Side-chain swaps in a minibinder against a PTS EIIA domain

The target is the PTS EIIA type-1 domain-containing protein from Enterococcus columbae.

Target sequence: MGKGIAVKPTAGVVYAPFDGKVTALLPSKHAIDLTNNQGVGLLIHIGKDTVELNGNHFEAYVSLNQLVKKGDKLLSFDIDQLVSEGYTVTTPIIITNTAEYSAVTFEDGNIKIEV

Starting binder: MNLDIEVDQLRRDEDGGEEYSFFHAFVYDEDDDIIFTASVLAIISRNRLRLRQGDFEFPDVDYSKYRGDFKRIRREIKRKIREKLQ

In silico complex, binder last:
């Protein structure tokens, strides 16, 4: 049984929390999956039903299969515009391979993984 | 029960005559708060579809409210995935 957290972002930017590779980037730019060199996957899904926007109000700064370093900008999104159009911005963050970790937390914009 | 399910296809690979499609399902309550997610790997060969599901829980959710619903939710996730594979 894996673990996830959900955040309500106050800033519309997603940065890489670790070095890794972009292993999925959806065409609507609302969801991205990163995998590090230890096989830990991180799925970030911005909002609910935001795929319907077809990429409007989202920008990607990386491409599928791109190598990234911790701190690299991945995505941006316009929170005010999403909310004004009736979308929530609640963002599930899912760690695949969480069977090897006891907890995943989010503090001050940082993801923390406990073993 | 008023749960809403969004399913995204994350990736699609082929290897040795089999197709591997990776999905993630997101389950929300009526207030659009996340309750549960699931990864689903669909393995598609000539005459066969196999689905392997892994579930993801959230620490702030009281799952006692949904105890009788998980099998139905998993069935609905699989139904939506079969629709996307057509």
């Amino acid at each position: 049984m894996g673990k996830g957290i959900a955040v309500k972002p106050t800033a519309g930017v997603v940065y890489a929390p670790f070095d890794g590779k972009v292993t999925a980037l959806l065409p609507s730019k609302h969801a991205i999956d990163l995998t590090n060199n230890q096989g830990v996957g991180l799925l970030i899904h911005i909002g609910k039903d935001t795929v319907e926007l077809n990429g409007n109000h989202f920008e990607a700064y990386v491409s599928l299969n791109q190598l990234v370093k911790k701190g690299d900008k991945l995505l941006s999104f316009d929170i005010d515009q999403l909310v004004s159009e009736g979308y929530t911005v609640t963002t599930p963050i899912i760690i695949t391979n969480t069977a090897e970790y006891s907890a995943v937390t989010f503090e001050d914009g940082n993801i923390k993984i406990e073993v | 029960m008023n749960l809403d399910i969004e399913v995204d296809q994350l990736r699609r690979d082929e290897d040795g005559g089999e197709e591997y499609s990776f999905f993630h399902a997101f389950v929300y309550d009526e207030d659009d708060d996340i309750i549960f997610t699931a990864s689903v790997l669909a393995i598609i060969s000539r005459n066969r579809l196999r689905l392997r599901q892994g579930d993801f829980e959230f620490p702030d959710v009281d799952y006692s409210k949904y105890r009788g619903d998980f099998k139905r939710i998993r069935r609905e996730i699989k139904r939506k995935i079969r629709e996307k594979l057509q």

All structures and outcomes here are computed, with each verdict resting on how a predicted interface scores and none on an experiment.

The first trial, Glu57Ala in the binder's fourth strand, is predicted to be neutral. Alanine rests against target Met1 as glutamate does and keeps the hydrogen bonds to target Gly2 and Gly4. Those bonds join backbone to backbone, which probably makes the carboxylate dispensable. The starting design remains the running best.

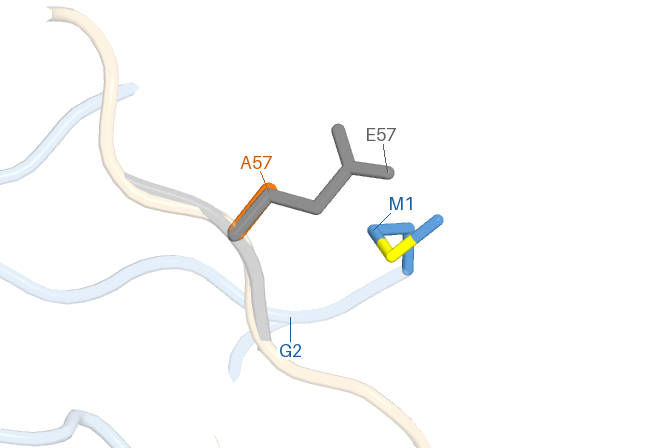
Glu57Ala beside target Met1 and Gly2, with the old side chain in gray, the new one in orange and target residues in blue. Here and below, any dashes link polar atoms that lie close in one sampled model; the text counts only contacts that most of the models share.

Trial 2 makes Thr37Ser in the third strand, and the calculation favors it. Threonine lies against target Ile94, whereas serine, a methyl group smaller, only grazes it. Binder Pro59 now meets target Ile5, while binder Asp8 loses its hydrogen bond to target His30 and binder Phe58 leaves target Ala6. These mixed shifts offer no clear reason for the gain. Ser37 joins the running best.

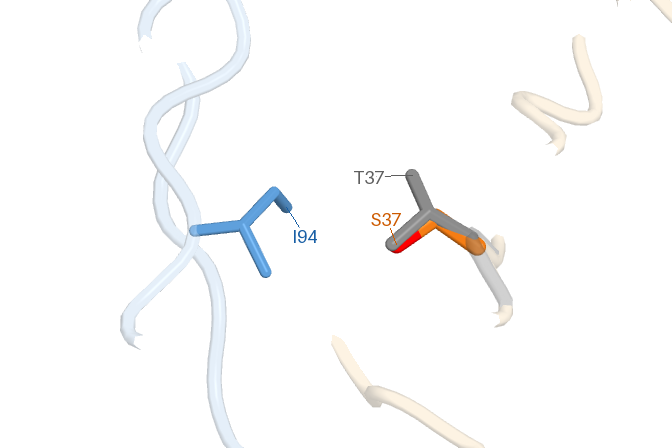
Thr37Ser next to target Ile94.

Phe58His, in the loop after the fourth strand, is expected to give a much weaker binder in trial 3. Phenylalanine reaches target Gly4, Ile5, Pro92 and Ile94, but histidine holds on to Gly4 alone. A smaller, more polar ring seems a poor match for this nonpolar patch, so Phe58 stays.

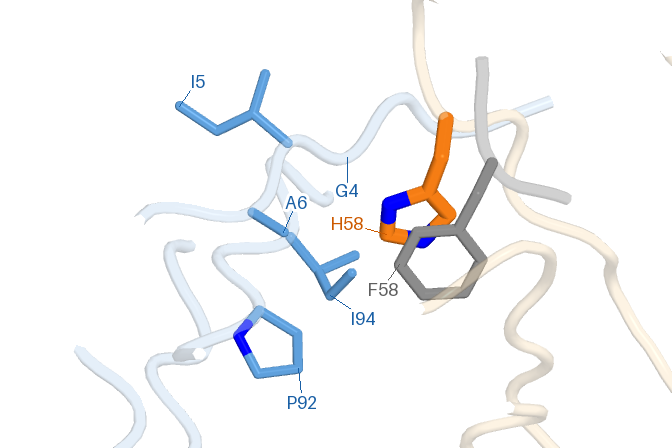
Phe58His with target Gly4, Ile5, Ala6, Pro92 and Ile94.

In trial 4, His24Val in the second strand is far inferior by the score. Histidine spans target Leu43 and Ile94, while valine reaches only Leu43. Binder Phe56 also loses target Lys3 and Thr96, and binder Phe58 loses target Ile94. Greater hydrophobicity is evidently not enough: the short, branched side chain may fail to support the neighboring aromatic packing. His24 is kept.

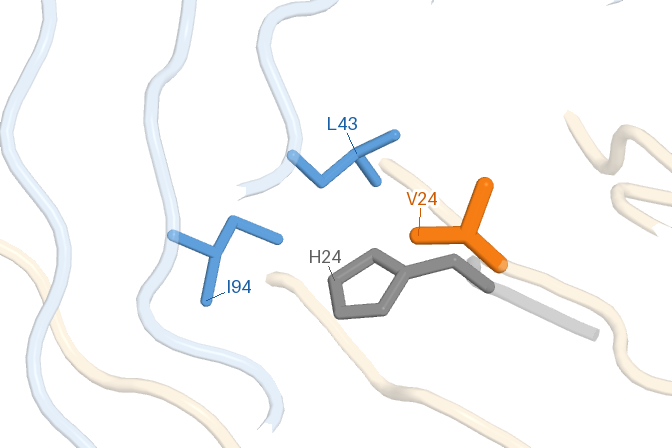
His24Val with target Leu43 and Ile94.

Trial 5 brings Asp8Glu to the first strand and is predicted to be beneficial. Aspartate touches target Leu26 and hydrogen-bonds to target His45. Glutamate does both, and also packs against His45 and restores the bond to target His30, although binder Glu6 gives up its own bond to His45. The extra methylene plausibly lets the carboxylate reach both histidines. The running best now carries Ser37 and Glu8.

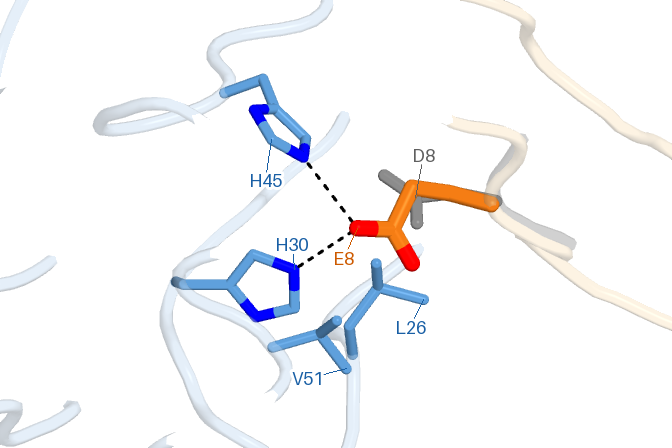
Asp8Glu among target Leu26, His30, His45 and Val51.

Trial 6 combines His24Val with Phe56Arg in the fourth strand, and the calculation disfavors the pair. Val24 again misses target Ile94. Arginine keeps phenylalanine's contacts with target Gly2, Lys3 and Ile94, but trades Thr96 for a hydrogen bond to the backbone of target Ile95. Elsewhere, binder Glu8 settles against target His30 and Val51, and binder Pro59 leaves target Ile5. The drop is milder than with Val24 alone, but the background has changed too, so arginine cannot be credited with a rescue. Neither swap is kept.

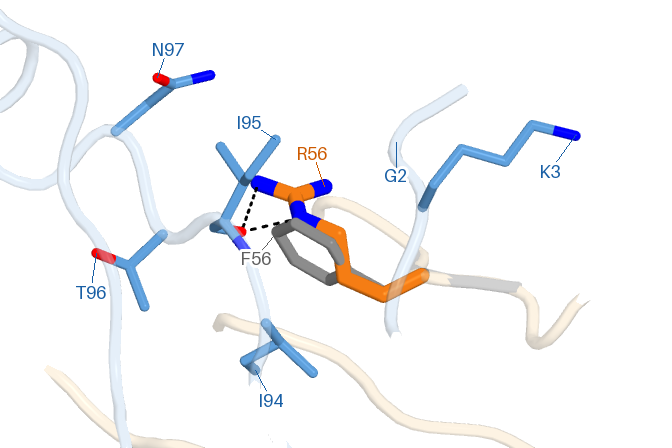
Phe56Arg near target Gly2, Lys3, Ile94, Ile95 and Thr96, with the old binder overlaid on the new pose.

Phe26Thr, in the second strand, is predicted to be strongly deleterious in trial 7. The phenyl ring lies against target His45 and Pro92, whereas threonine loses the first and hardly brushes the second. Binder Pro59 also leaves target Ile5. New contacts from binder Glu8, Ile34 and Phe58, to target His30, Thr90 and Ala6 respectively, apparently cannot replace the ring's broad nonpolar face. Phe26 remains.

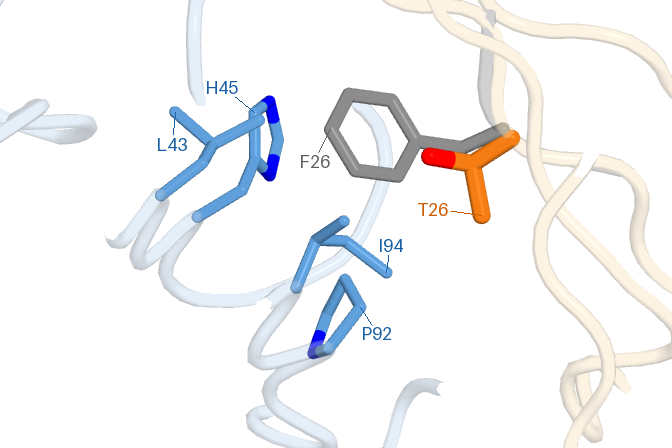
Phe26Thr with target Leu43, His45, Pro92 and Ile94.

Trial 8 pairs Glu6Asp with Glu8Asn in the first strand, giving a design far inferior by the score. Asp6, like glutamate, bonds to the backbone of target Asp49 and sits near its negative charge. Asn8 keeps target Leu26 and the hydrogen bond to target His45, but loses the His45 packing and the bond to target His30. Binder Phe26 gains target Ile94 as binder Pro59 loses target Ile5. A shorter, uncharged residue at position 8 is a plausible cause, though the swaps are not separated. Both glutamates stay.

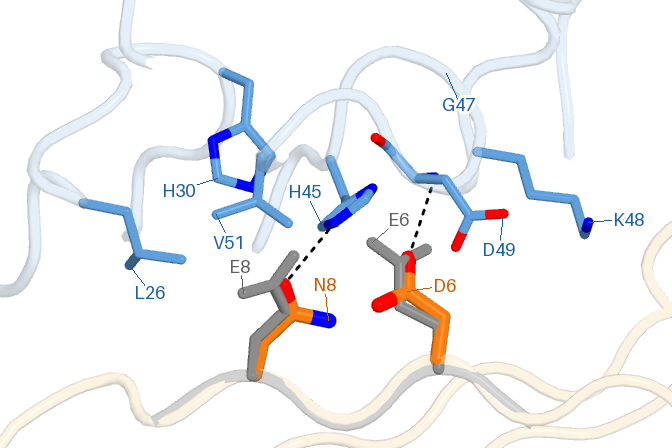
Glu8Asn and Glu6Asp near target Leu26, His30, His45, Lys48 and Asp49.

With His24Met, trial 9 is expected to yield a weaker binder. Methionine covers target Leu43 and Ile94 just as histidine does, and binder Asp32 even picks up target Thr88, so the contacts do not explain the decline. Histidine's flat, compact shape or its polarity may suit the site better than a flexible chain. The swap is dropped.

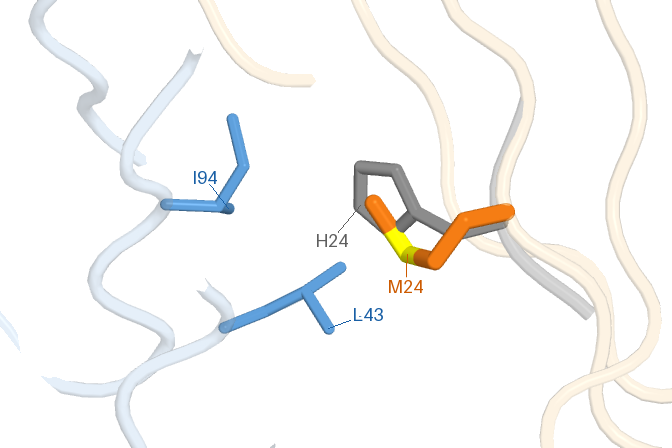
His24Met against target Leu43 and Ile94.

Trial 10, Phe26Arg, is heavily disfavored by the calculation. The variant has no reliably predicted binding arrangement, so its contacts cannot be read. It replaces the ring that covers target His45 and Pro92 with a flexible, charged side chain, which would probably be costly to bury there. The running best is unchanged.

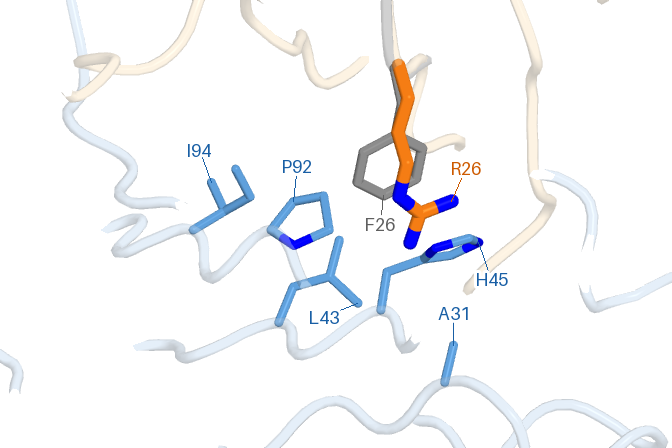
Phe26Arg near target Leu43, His45, Pro92 and Ile94, with the variant overlaid on the earlier design's pose.

Glu6Gln is predicted to be deleterious in trial 11. Glutamate sits close to the like charge of target Asp49, so an amide might look helpful. However, glutamate also hydrogen-bonds to that residue's backbone, and glutamine loses the bond and makes only glancing contact. The bond may be worth more than the repulsion costs, and Glu6 is retained.

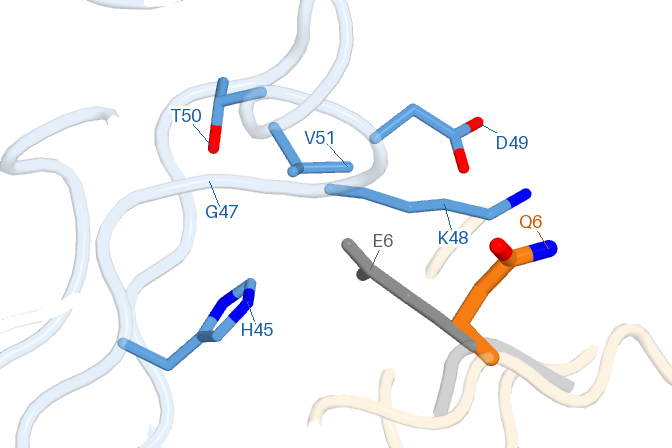
Glu6Gln near target His45, Lys48, Asp49, Thr50 and Val51.

Trial 12 tries His24Trp, which scores as far inferior. Tryptophan keeps target Leu43 and Ile94 and extends to Thr96. Around it, binder Leu10 loses target Leu43, binder Phe56 loses target Lys3, and binder Glu8 shifts from target Leu26 toward His30 and Val51, while binder Asp32 gains target Thr88. The larger ring seems to displace its neighbors. Taken with valine and methionine, this suggests a site closely fitted to histidine, which stays.

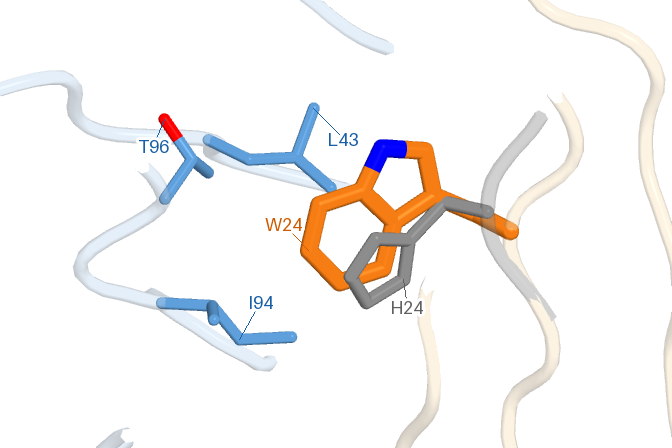
His24Trp with target Leu43, Ile94 and Thr96.

In trial 13, Leu10Gln in the first strand is expected to make a much weaker binder. Both side chains touch target Leu43, but glutamine sets a polar amide against that hydrocarbon surface, which is the likely penalty. Binder Phe56 also loses target Lys3. Binder Glu8 gains target His30 and Val51, and binder Asp32 gains target Thr88, without offsetting the decline. Leu10 is kept.

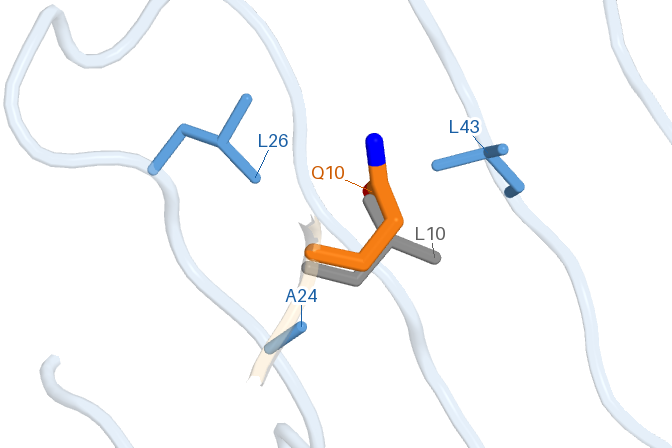
Leu10Gln near target Ala24, Leu26 and Leu43.

Trial 14 joins Phe26Val to Asp55Asn in the fourth strand, and is predicted to be severely deleterious. No trustworthy placement of the binder emerges. In the running best, Asp55 touches target Met1 and bonds backbone to backbone with target Gly2, which asparagine could in principle also do. Given the threonine and arginine results, losing the Phe26 ring is the likelier cause, although Asn55 is never tested alone. Both swaps are set aside.

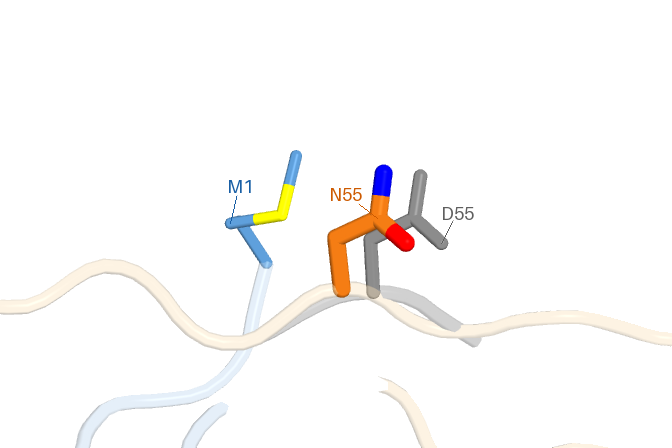
Asp55Asn beside target Met1.

Leu10Phe comes out about level by the score in trial 15. Phenylalanine keeps target Leu43 and spreads onto Ala24, Leu26 and Ala31. Binder Glu8 trades its packing on target His45 for His30 and Val51, and binder Asp32 gains target Thr88. Read alongside glutamine, this suggests that position 10 needs nonpolar character but gains little from extra bulk. The running best keeps leucine.

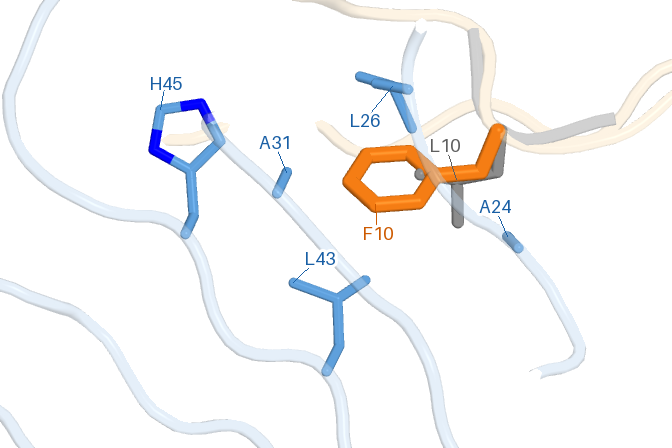
Leu10Phe with target Ala24, Leu26, Ala31, Leu43 and His45, the old binder overlaid on the new pose.

Trial 16 combines Tyr28Trp in the second strand with Gly54Gln in the fourth, and the calculation favors the result. Tyrosine rests only on target Lys48, whereas tryptophan also covers Gly47, Thr90 and Pro92, and binder Asp32 adds target Thr88. Position 54 has no consistent target contact as either residue. The wider indole surface is an appealing explanation, but glutamine could act through the binder's own fold, and neither swap is isolated. Both are carried forward.

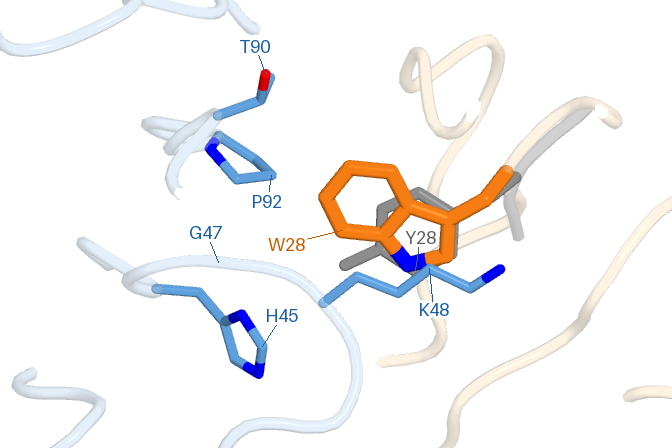
Tyr28Trp with target His45, Gly47, Lys48, Thr90 and Pro92.

The best design overall carries Asp8Glu, Tyr28Trp, Thr37Ser and Gly54Gln. It is far superior to the start by the score, and its interface is predicted with confidence.

Final binder: MNLDIEVEQLRRDEDGGEEYSFFHAFVWDEDDDIIFSASVLAIISRNRLRLRQQDFEFPDVDYSKYRGDFKRIRREIKRKIREKLQ

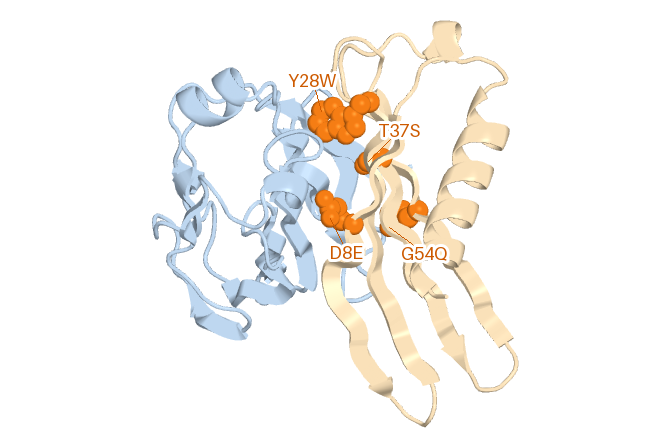
The final complex, with the target in pale blue, the binder in pale orange and side chains that differ from the start as orange spheres.

The predictions favor a binder that covers the target's Leu43, Pro92 and Ile94 with well-fitted side chains. That means phenylalanine at binder positions 26 and 58, histidine at 24, and a nonpolar residue such as leucine or phenylalanine at 10. Tryptophan at 28 extends this cover toward target Gly47 and Thr90, though its support comes only in combination with Gln54. Serine is preferred to threonine at 37, for unclear reasons.

Among the polar contacts, the calculation favors glutamate at binder position 8, reaching target His30 and His45, and glutamate at 6, bonding to the backbone of target Asp49. Binder Asp55 and Glu57 pair with the target's first strand through their backbones, and position 57 tolerates alanine. The final model also has salt bridges from binder Asp4 and Asp32 to target Lys48, binder Arg11 to target Asp33, and binder Asp33 to target Lys8, none of them tested by a swap.

The predictions argue against small or charged replacements for binder Phe26, polar replacements for Phe58 or Leu10, an amide in place of Glu6, and valine, methionine or tryptophan at position 24. Extra bulk can reach more of this target with no predicted gain, especially when it disturbs the packing of its neighbors.